Reshaping a minibinder for a Chloroflexota protein

The target is a DNA polymerase beta-like N-terminal domain-containing protein from Chloroflexota, or possibly one domain of it.

Target sequence: MSNEEISSIFRELADLLIQKKENWFKIRSYRKVADEIDKLPVDLSVLSNENRLREIPGVGDAIEKKIKEILTTGKLQLIERLKSEIEEELIEKPR

Starting minibinder: QAAFGALSPRERARLRRRARRLLRRFQRARRERRSDAEFEAIYEEAFALFSRFPDDIYREFESELRRLGRFIQRRGLVRDYQ

Computed backbone of the complex, before any changes:
């Protein structure tokens, strides 16, 4: 999985969280991480295998876990949950 | 256009004043126990203002912005997704 694919997942997460009016700090941190991933000279999988994900600016414990989930599963379950909630809100929206 | 990753000292001072004014509005609204609608408006204004700030200016206010975010979250006005 390319760094560009992973960074776009974090940008998608940020966009979904904006729709859900999530804590703005978390939204900004996901965008920053996407920007930092795009700057990396090596693949994220290499840094993960070397236990060096925390060297990336903006990557703490929660974001490290998300990167590892994406690398192992190809997706992020939080995105699927947010999409499901947004879909449910559209069905329940009053006229 | 490329020079606009950096701000002049005057522009930086203006952004800091706007940030402080908004954060004072938040503290006043909290002391006066204002409505959820007012806190939502303050949060929306904070988002619009700080989403365009350079990272170095943002970091100067990060602790106060974190407190604002936690306050809004505890009132149920924003979600907390893990």
């Amino acid at each position: 999985m390319s760094n560009e694919e992973i960074s776009s997942i974090f940008r998608e997460l940020a966009d979904l969280l904006i729709q859900k009016k999530e804590n703005w700090f978390k939204i900004r941190s996901y965008r920053k991480v996407a920007d930092e991933i795009d700057k990396l000279p090596v693949d994220l999988s290499v840094l993960s295998n070397e236990n060096r994900l925390r060297e990336i600016p903006g990557v703490g414990d929660a974001i490290e876990k998300k990167i590892k989930e994406i690398l192992t599963t190809g997706k992020l379950q939080l995105i699927e949950r947010l999409k499901s909630e947004i879909e449910e809100e559209l069905i329940e929206k009053p006229r | 256009q490329a020079a606009f990753g950096a701000l002049s000292p005057r522009e930086r001072a203006r952004l800091r004043r706007r940030a402080r004014r908004l954060l004072r509005r938040f503290q006043r609204a909290r002391r006066e126990r204002r409505s959820d609608a007012e806190f939502e408006a303050i949060y929306e204004e904070a988002f619009a203002l700080f989403s365009r700030f350079p990272d170095d200016i943002y970091r100067e206010f990060e602790s106060e912005l974190r407190r604002l975010g936690r306050f809004i979250q505890r009132r149920g006005l924003v979600r907390d997704y893990q």

Every structure here is a computed model, and every binding outcome is a prediction drawn from it rather than a measurement.

The Y81→D swap seems to hurt predicted binding. In the binder's tail loop, Y81 rests against target L17, K20, E22, L78, R81 and L82 and hydrogen-bonds to E85. A short, charged aspartate probably cannot cover those leucines, though the variant gives no reliable binding pose to check. Tyrosine stays.

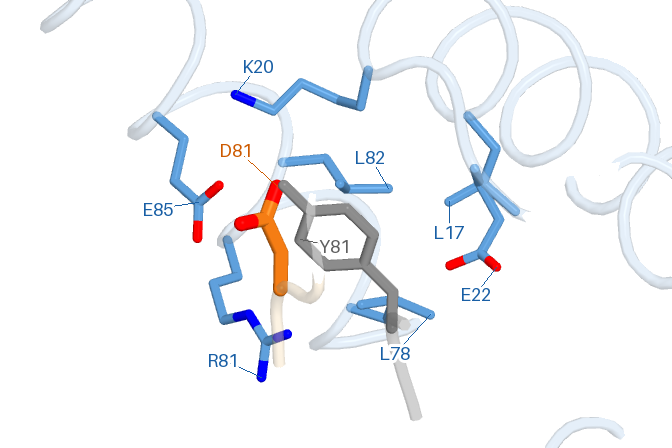
Y81→D overlaid on the earlier pose, with the old side chain gray, the new one orange, and target residues including L17, L78 and L82 blue. In every panel, a dashed line is a polar contact in that particular model; the description keeps to bonds found in a majority of the models.

Predicted binding improves after F47→N/G69→Y/I72→L. On the binder's second helix, F47 lay against target I18 and W24, whereas asparagine touches N23 and hydrogen-bonds to the backbone of E22 and W24. On the third helix, G69 hardly reached the target, but tyrosine meets N23, W24 and F25. Position 72 makes no lasting contact either way. No single swap can take the credit, and all three enter the working design.

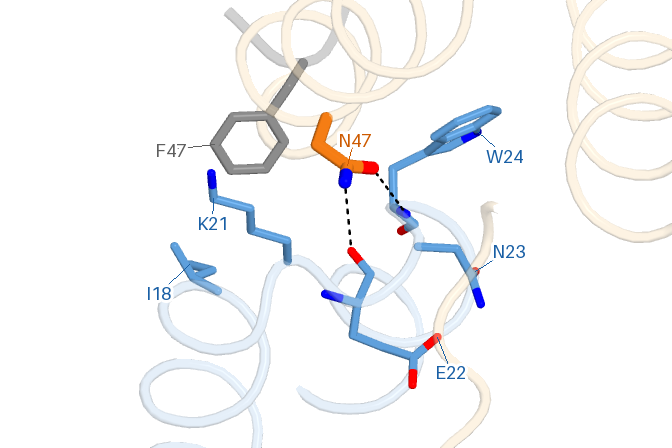
F47→N beside target I18, K21, E22, N23 and W24.

The R66→H variant is predicted to bind far more strongly than the working design. Both side chains sit on the third helix against target F25. Histidine's compact ring may suit that aromatic neighbor better than a long, flexible arginine. Elsewhere, binder Y43 gains a hydrogen bond to target E22, and N47 trades its bond to the E22 backbone for packing against K21 and E22. Histidine is kept.

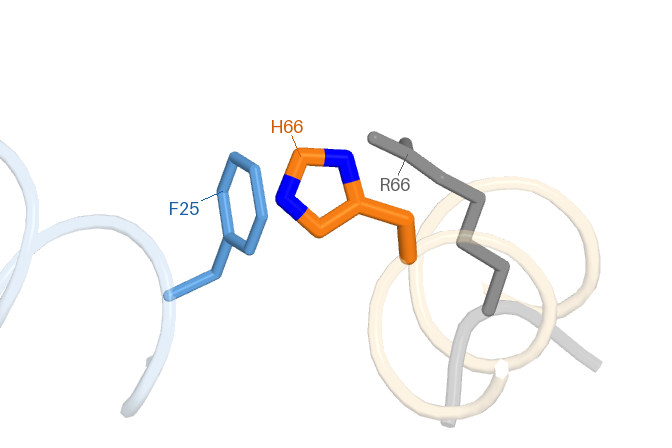
R66→H beside target F25.

With Y69→G, modeled binding falls far behind the working design. The tyrosine covers target W24 and F25, which glycine only grazes, and binder Y43 and N47 also lose contacts at the target's K21–E22 loop. Removing the ring probably leaves a gap, and glycine tends to loosen a helix.

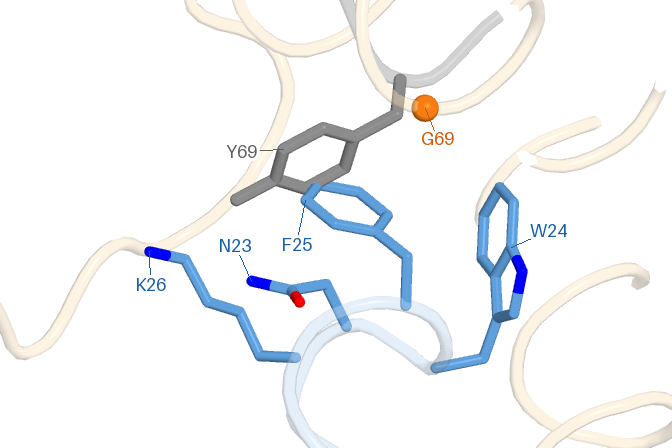
Y69→G beside target N23, W24, F25 and K26.

Next comes F50→I, expected to bind much more weakly. On the second helix, F50 leans on target W24 while its backbone hydrogen-bonds to R28. Isoleucine still touches W24, but that bond disappears, as do binder N47's contacts with target K21. A branched side chain may be a poor substitute for a flat ring here.

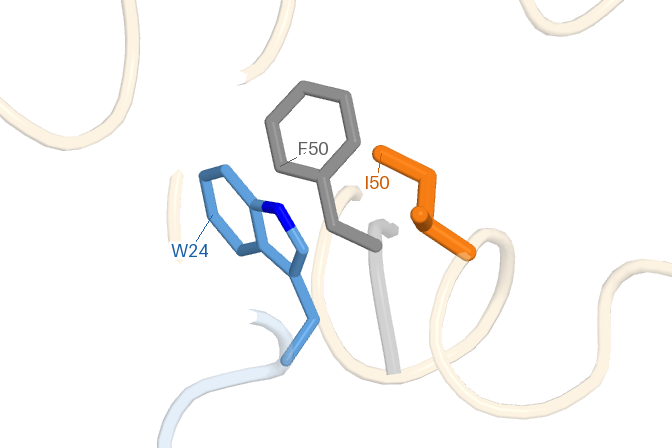
F50→I beside target W24.

When L68→V is introduced, predicted binding is essentially unchanged. Leucine on the third helix packs against target W24, and the shorter valine only brushes it. This contact appears to matter little, and the working design keeps leucine.

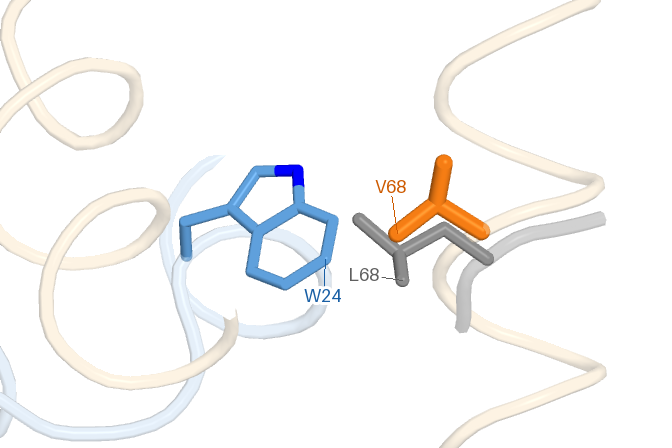
L68→V beside target W24.

The Y43→T swap seems to hurt badly in the model. From the second helix, Y43 packs against target W24 and hydrogen-bonds to E22 and the N23 backbone. Threonine keeps no steady contact, and binder N47 loses several of its own. Threonine has a hydroxyl too, but presumably lacks the reach and surface of the ring.

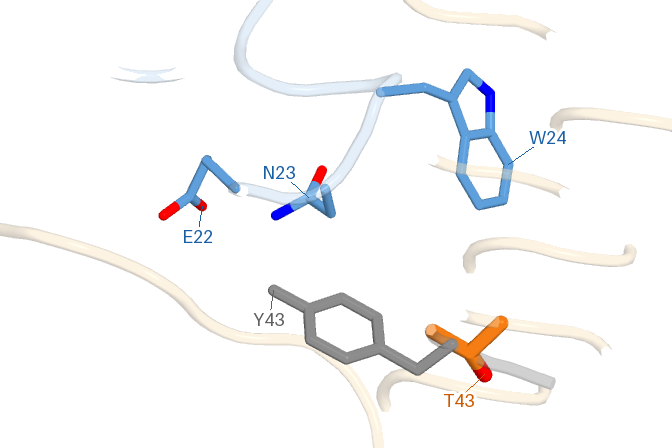
Y43→T beside target E22, N23 and W24.

Predicted binding drops sharply after Y69→A. Alanine still touches target W24 and F25, as tyrosine did, but binder H66 loses its contact with F25. Since alanine is comfortable in helices, the common problem with glycine and alanine is probably the missing bulk.

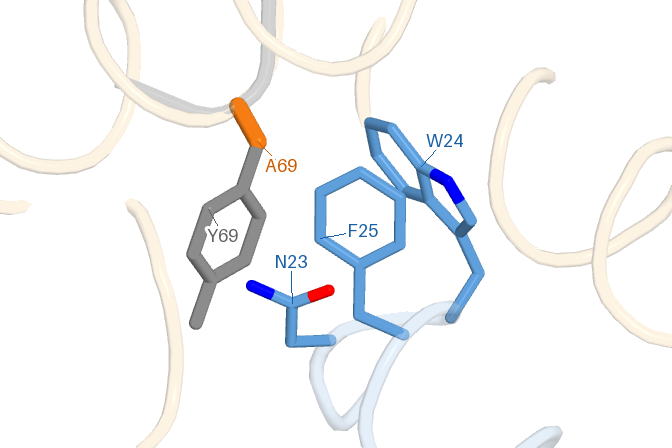
Y69→A beside target N23, W24 and F25, with the old binder overlaid on the new pose.

The Y43→Q/F50→I/L68→M variant is a much weaker predicted binder than the working design. All three original residues touch target W24, and the swaps remove two aromatic rings from around it. The model finds no dependable pose. F50→I was costly alone and may be enough to explain this, so little can be said about glutamine or methionine.

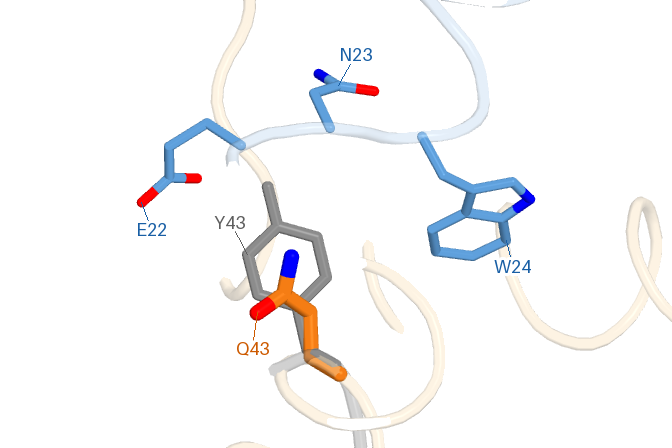
Y43→Q overlaid on the earlier pose, beside target E22, N23 and W24.

Computed binding for F53→L/P54→D/D55→R trails the working design by a wide margin. These residues span the turn into the third helix, where the F53 backbone hydrogen-bonds to target R28, P54 skims it and D55 forms a salt bridge with it. Arginine at 55 would put two positive charges together, and losing proline could reshape the turn. With three swaps and no trustworthy pose, the cause remains uncertain.

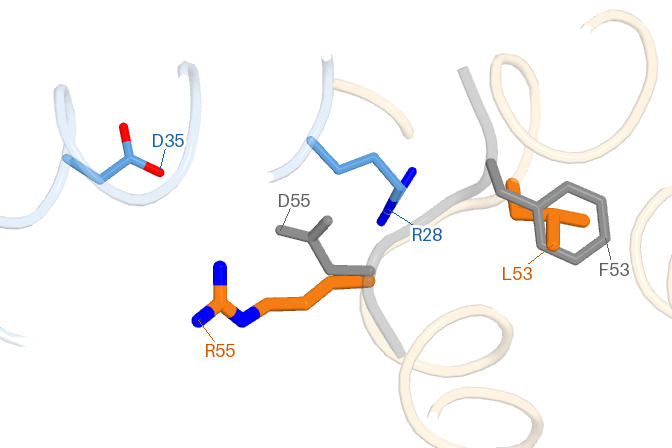
D55→R and F53→L overlaid on the earlier pose, near target R28 and D35.

Then comes F50→V, predicted to bind far more weakly. Valine keeps phenylalanine's contact with target W24 and its backbone bond to R28, and even adds F25, but binder Y43 and A46 come away from W24. Because valine retains the R28 bond and isoleucine does not, the lost ring is the likelier explanation for both results.

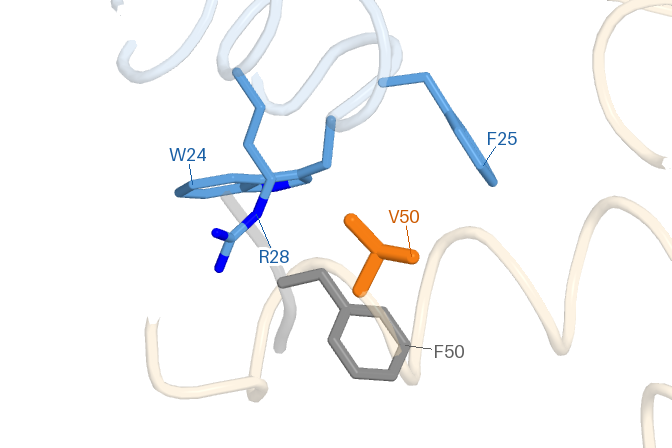
F50→V beside target W24, F25 and R28.

When F53→M is introduced, predicted binding improves. This loop residue hydrogen-bonds to target R28 through its backbone both before and after, so its own contacts do not explain the gain. Elsewhere, binder Y69 gains a hydrogen bond to target N23 and R79 gains a salt bridge to E85, while Y43 loses its bonds to E22 and N23. Methionine joins the working design.

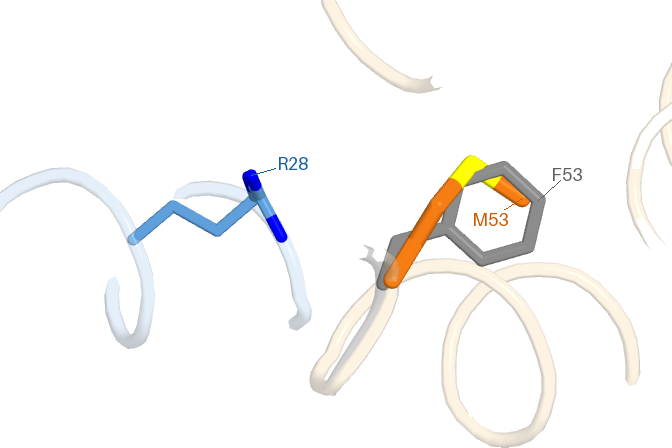
F53→M beside target R28.

The Y43→F swap seems to hurt modeled binding. Both rings pack against target N23 and W24, but binder N47 loses its hold on target K21. Tyrosine shows no hydrogen bond in the current working design, so the contacts do not directly explain why its hydroxyl helps. The penalty is smaller than with threonine, suggesting that the ring does much of the work.

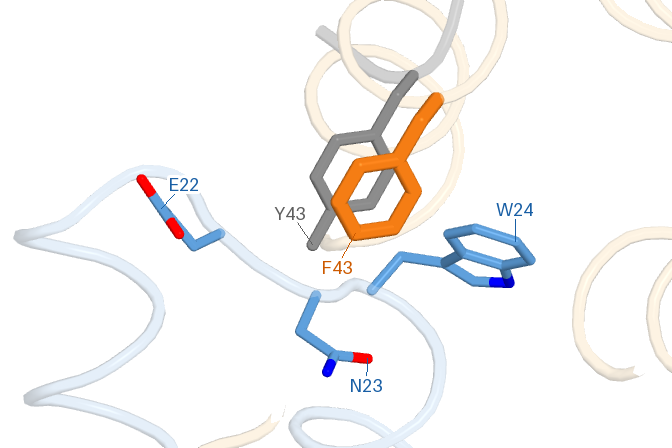
Y43→F beside target E22, N23 and W24.

Predicted binding is about the same after Y81→D, now applied to the updated working design. The tail tyrosine touches target L17, N23, K26, L78 and L82 and hydrogen-bonds to E22 and K66. Aspartate gives these up for a salt bridge and other contacts with target R81. The same swap hurt earlier, so the improved helix contacts may have made the tail less important. Tyrosine is retained.

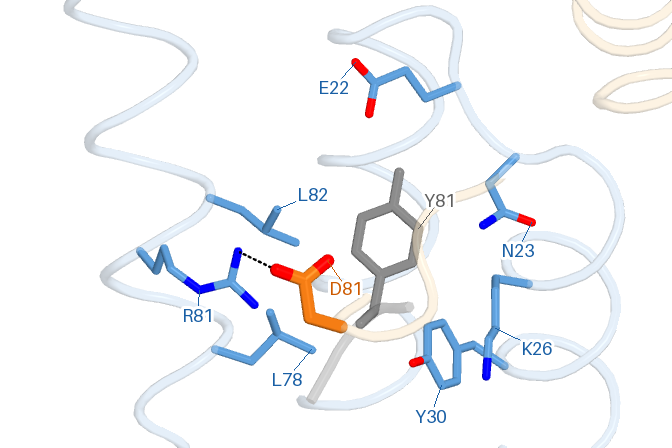
Y81→D among target residues including K26, L78, R81 and L82.

The Y58→Q/H66→V/Y81→K variant is expected to be a far weaker binder than the working design. It removes three rings: Y58 on the third helix, which hydrogen-bonds to target W24 and packs against W24 and R28; H66, which meets F25; and Y81, which lies on the target's leucines. No convincing pose emerges. Position 81 has just tolerated a charged residue, which casts suspicion on the helix swaps, but none is isolated.

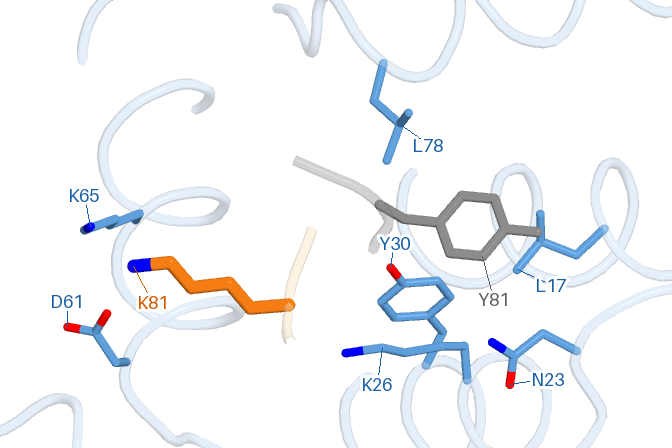
Y81→K overlaid on the earlier pose, near target residues including L17, K26 and L78.

With F4→D, predicted binding resembles that of the working design. Position 4 lies in the binder's opening loop, and neither side chain contacts the target consistently, which probably explains the indifference. The swap is not carried forward.

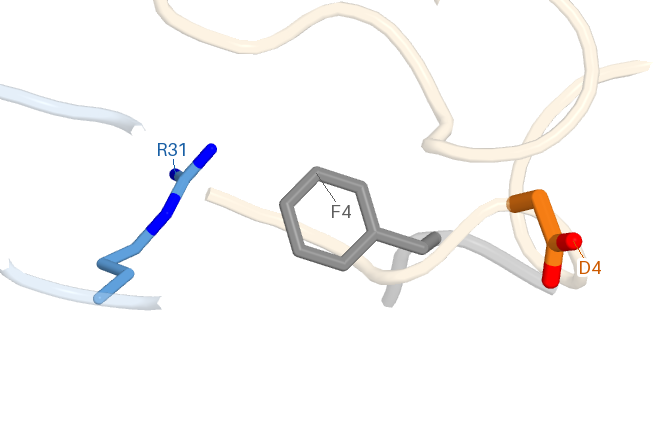
F4→D with target R31.

The best design overall carries F47→N/F53→M/R66→H/G69→Y/I72→L. It has a confidently modeled interface and is predicted to bind far better than the starting minibinder.

Final sequence: QAAFGALSPRERARLRRRARRLLRRFQRARRERRSDAEFEAIYEEANALFSRMPDDIYREFESELHRLYRFLQRRGLVRDYQ

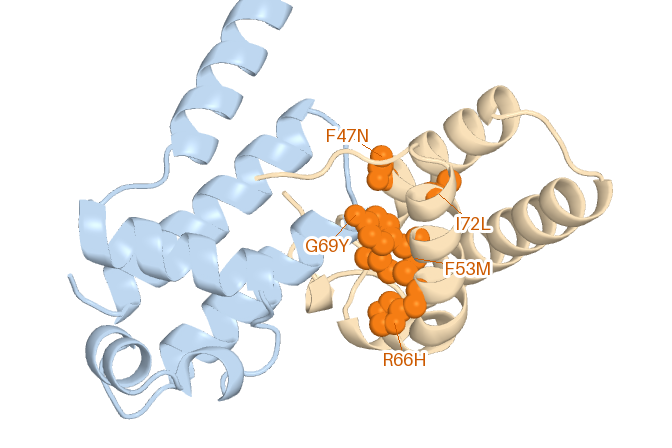
The final complex, with the target pale blue, the binder pale orange and the side chains that differ from the start as orange spheres.

The predictions favor a binder that surrounds target W24 and F25 with rings. That means tyrosine at binder position 43, phenylalanine at 50 and tyrosine at 69, with histidine preferred to arginine at 66. Small or branched replacements at 43, 50 and 69 are the clearest things to avoid, even when they still touch the target.

Around that core, the favored design has polar partners: N47 for the target's K21–W24 backbone, Y58 for W24 and the negatively charged D55 for R28. These were only changed in groups, so their individual worth is less certain, but a positive charge at 55 looks risky. Methionine is preferred to phenylalanine at 53. Positions 4 and 68 tolerate the swaps tried, and 81 accepts aspartate only in the later design.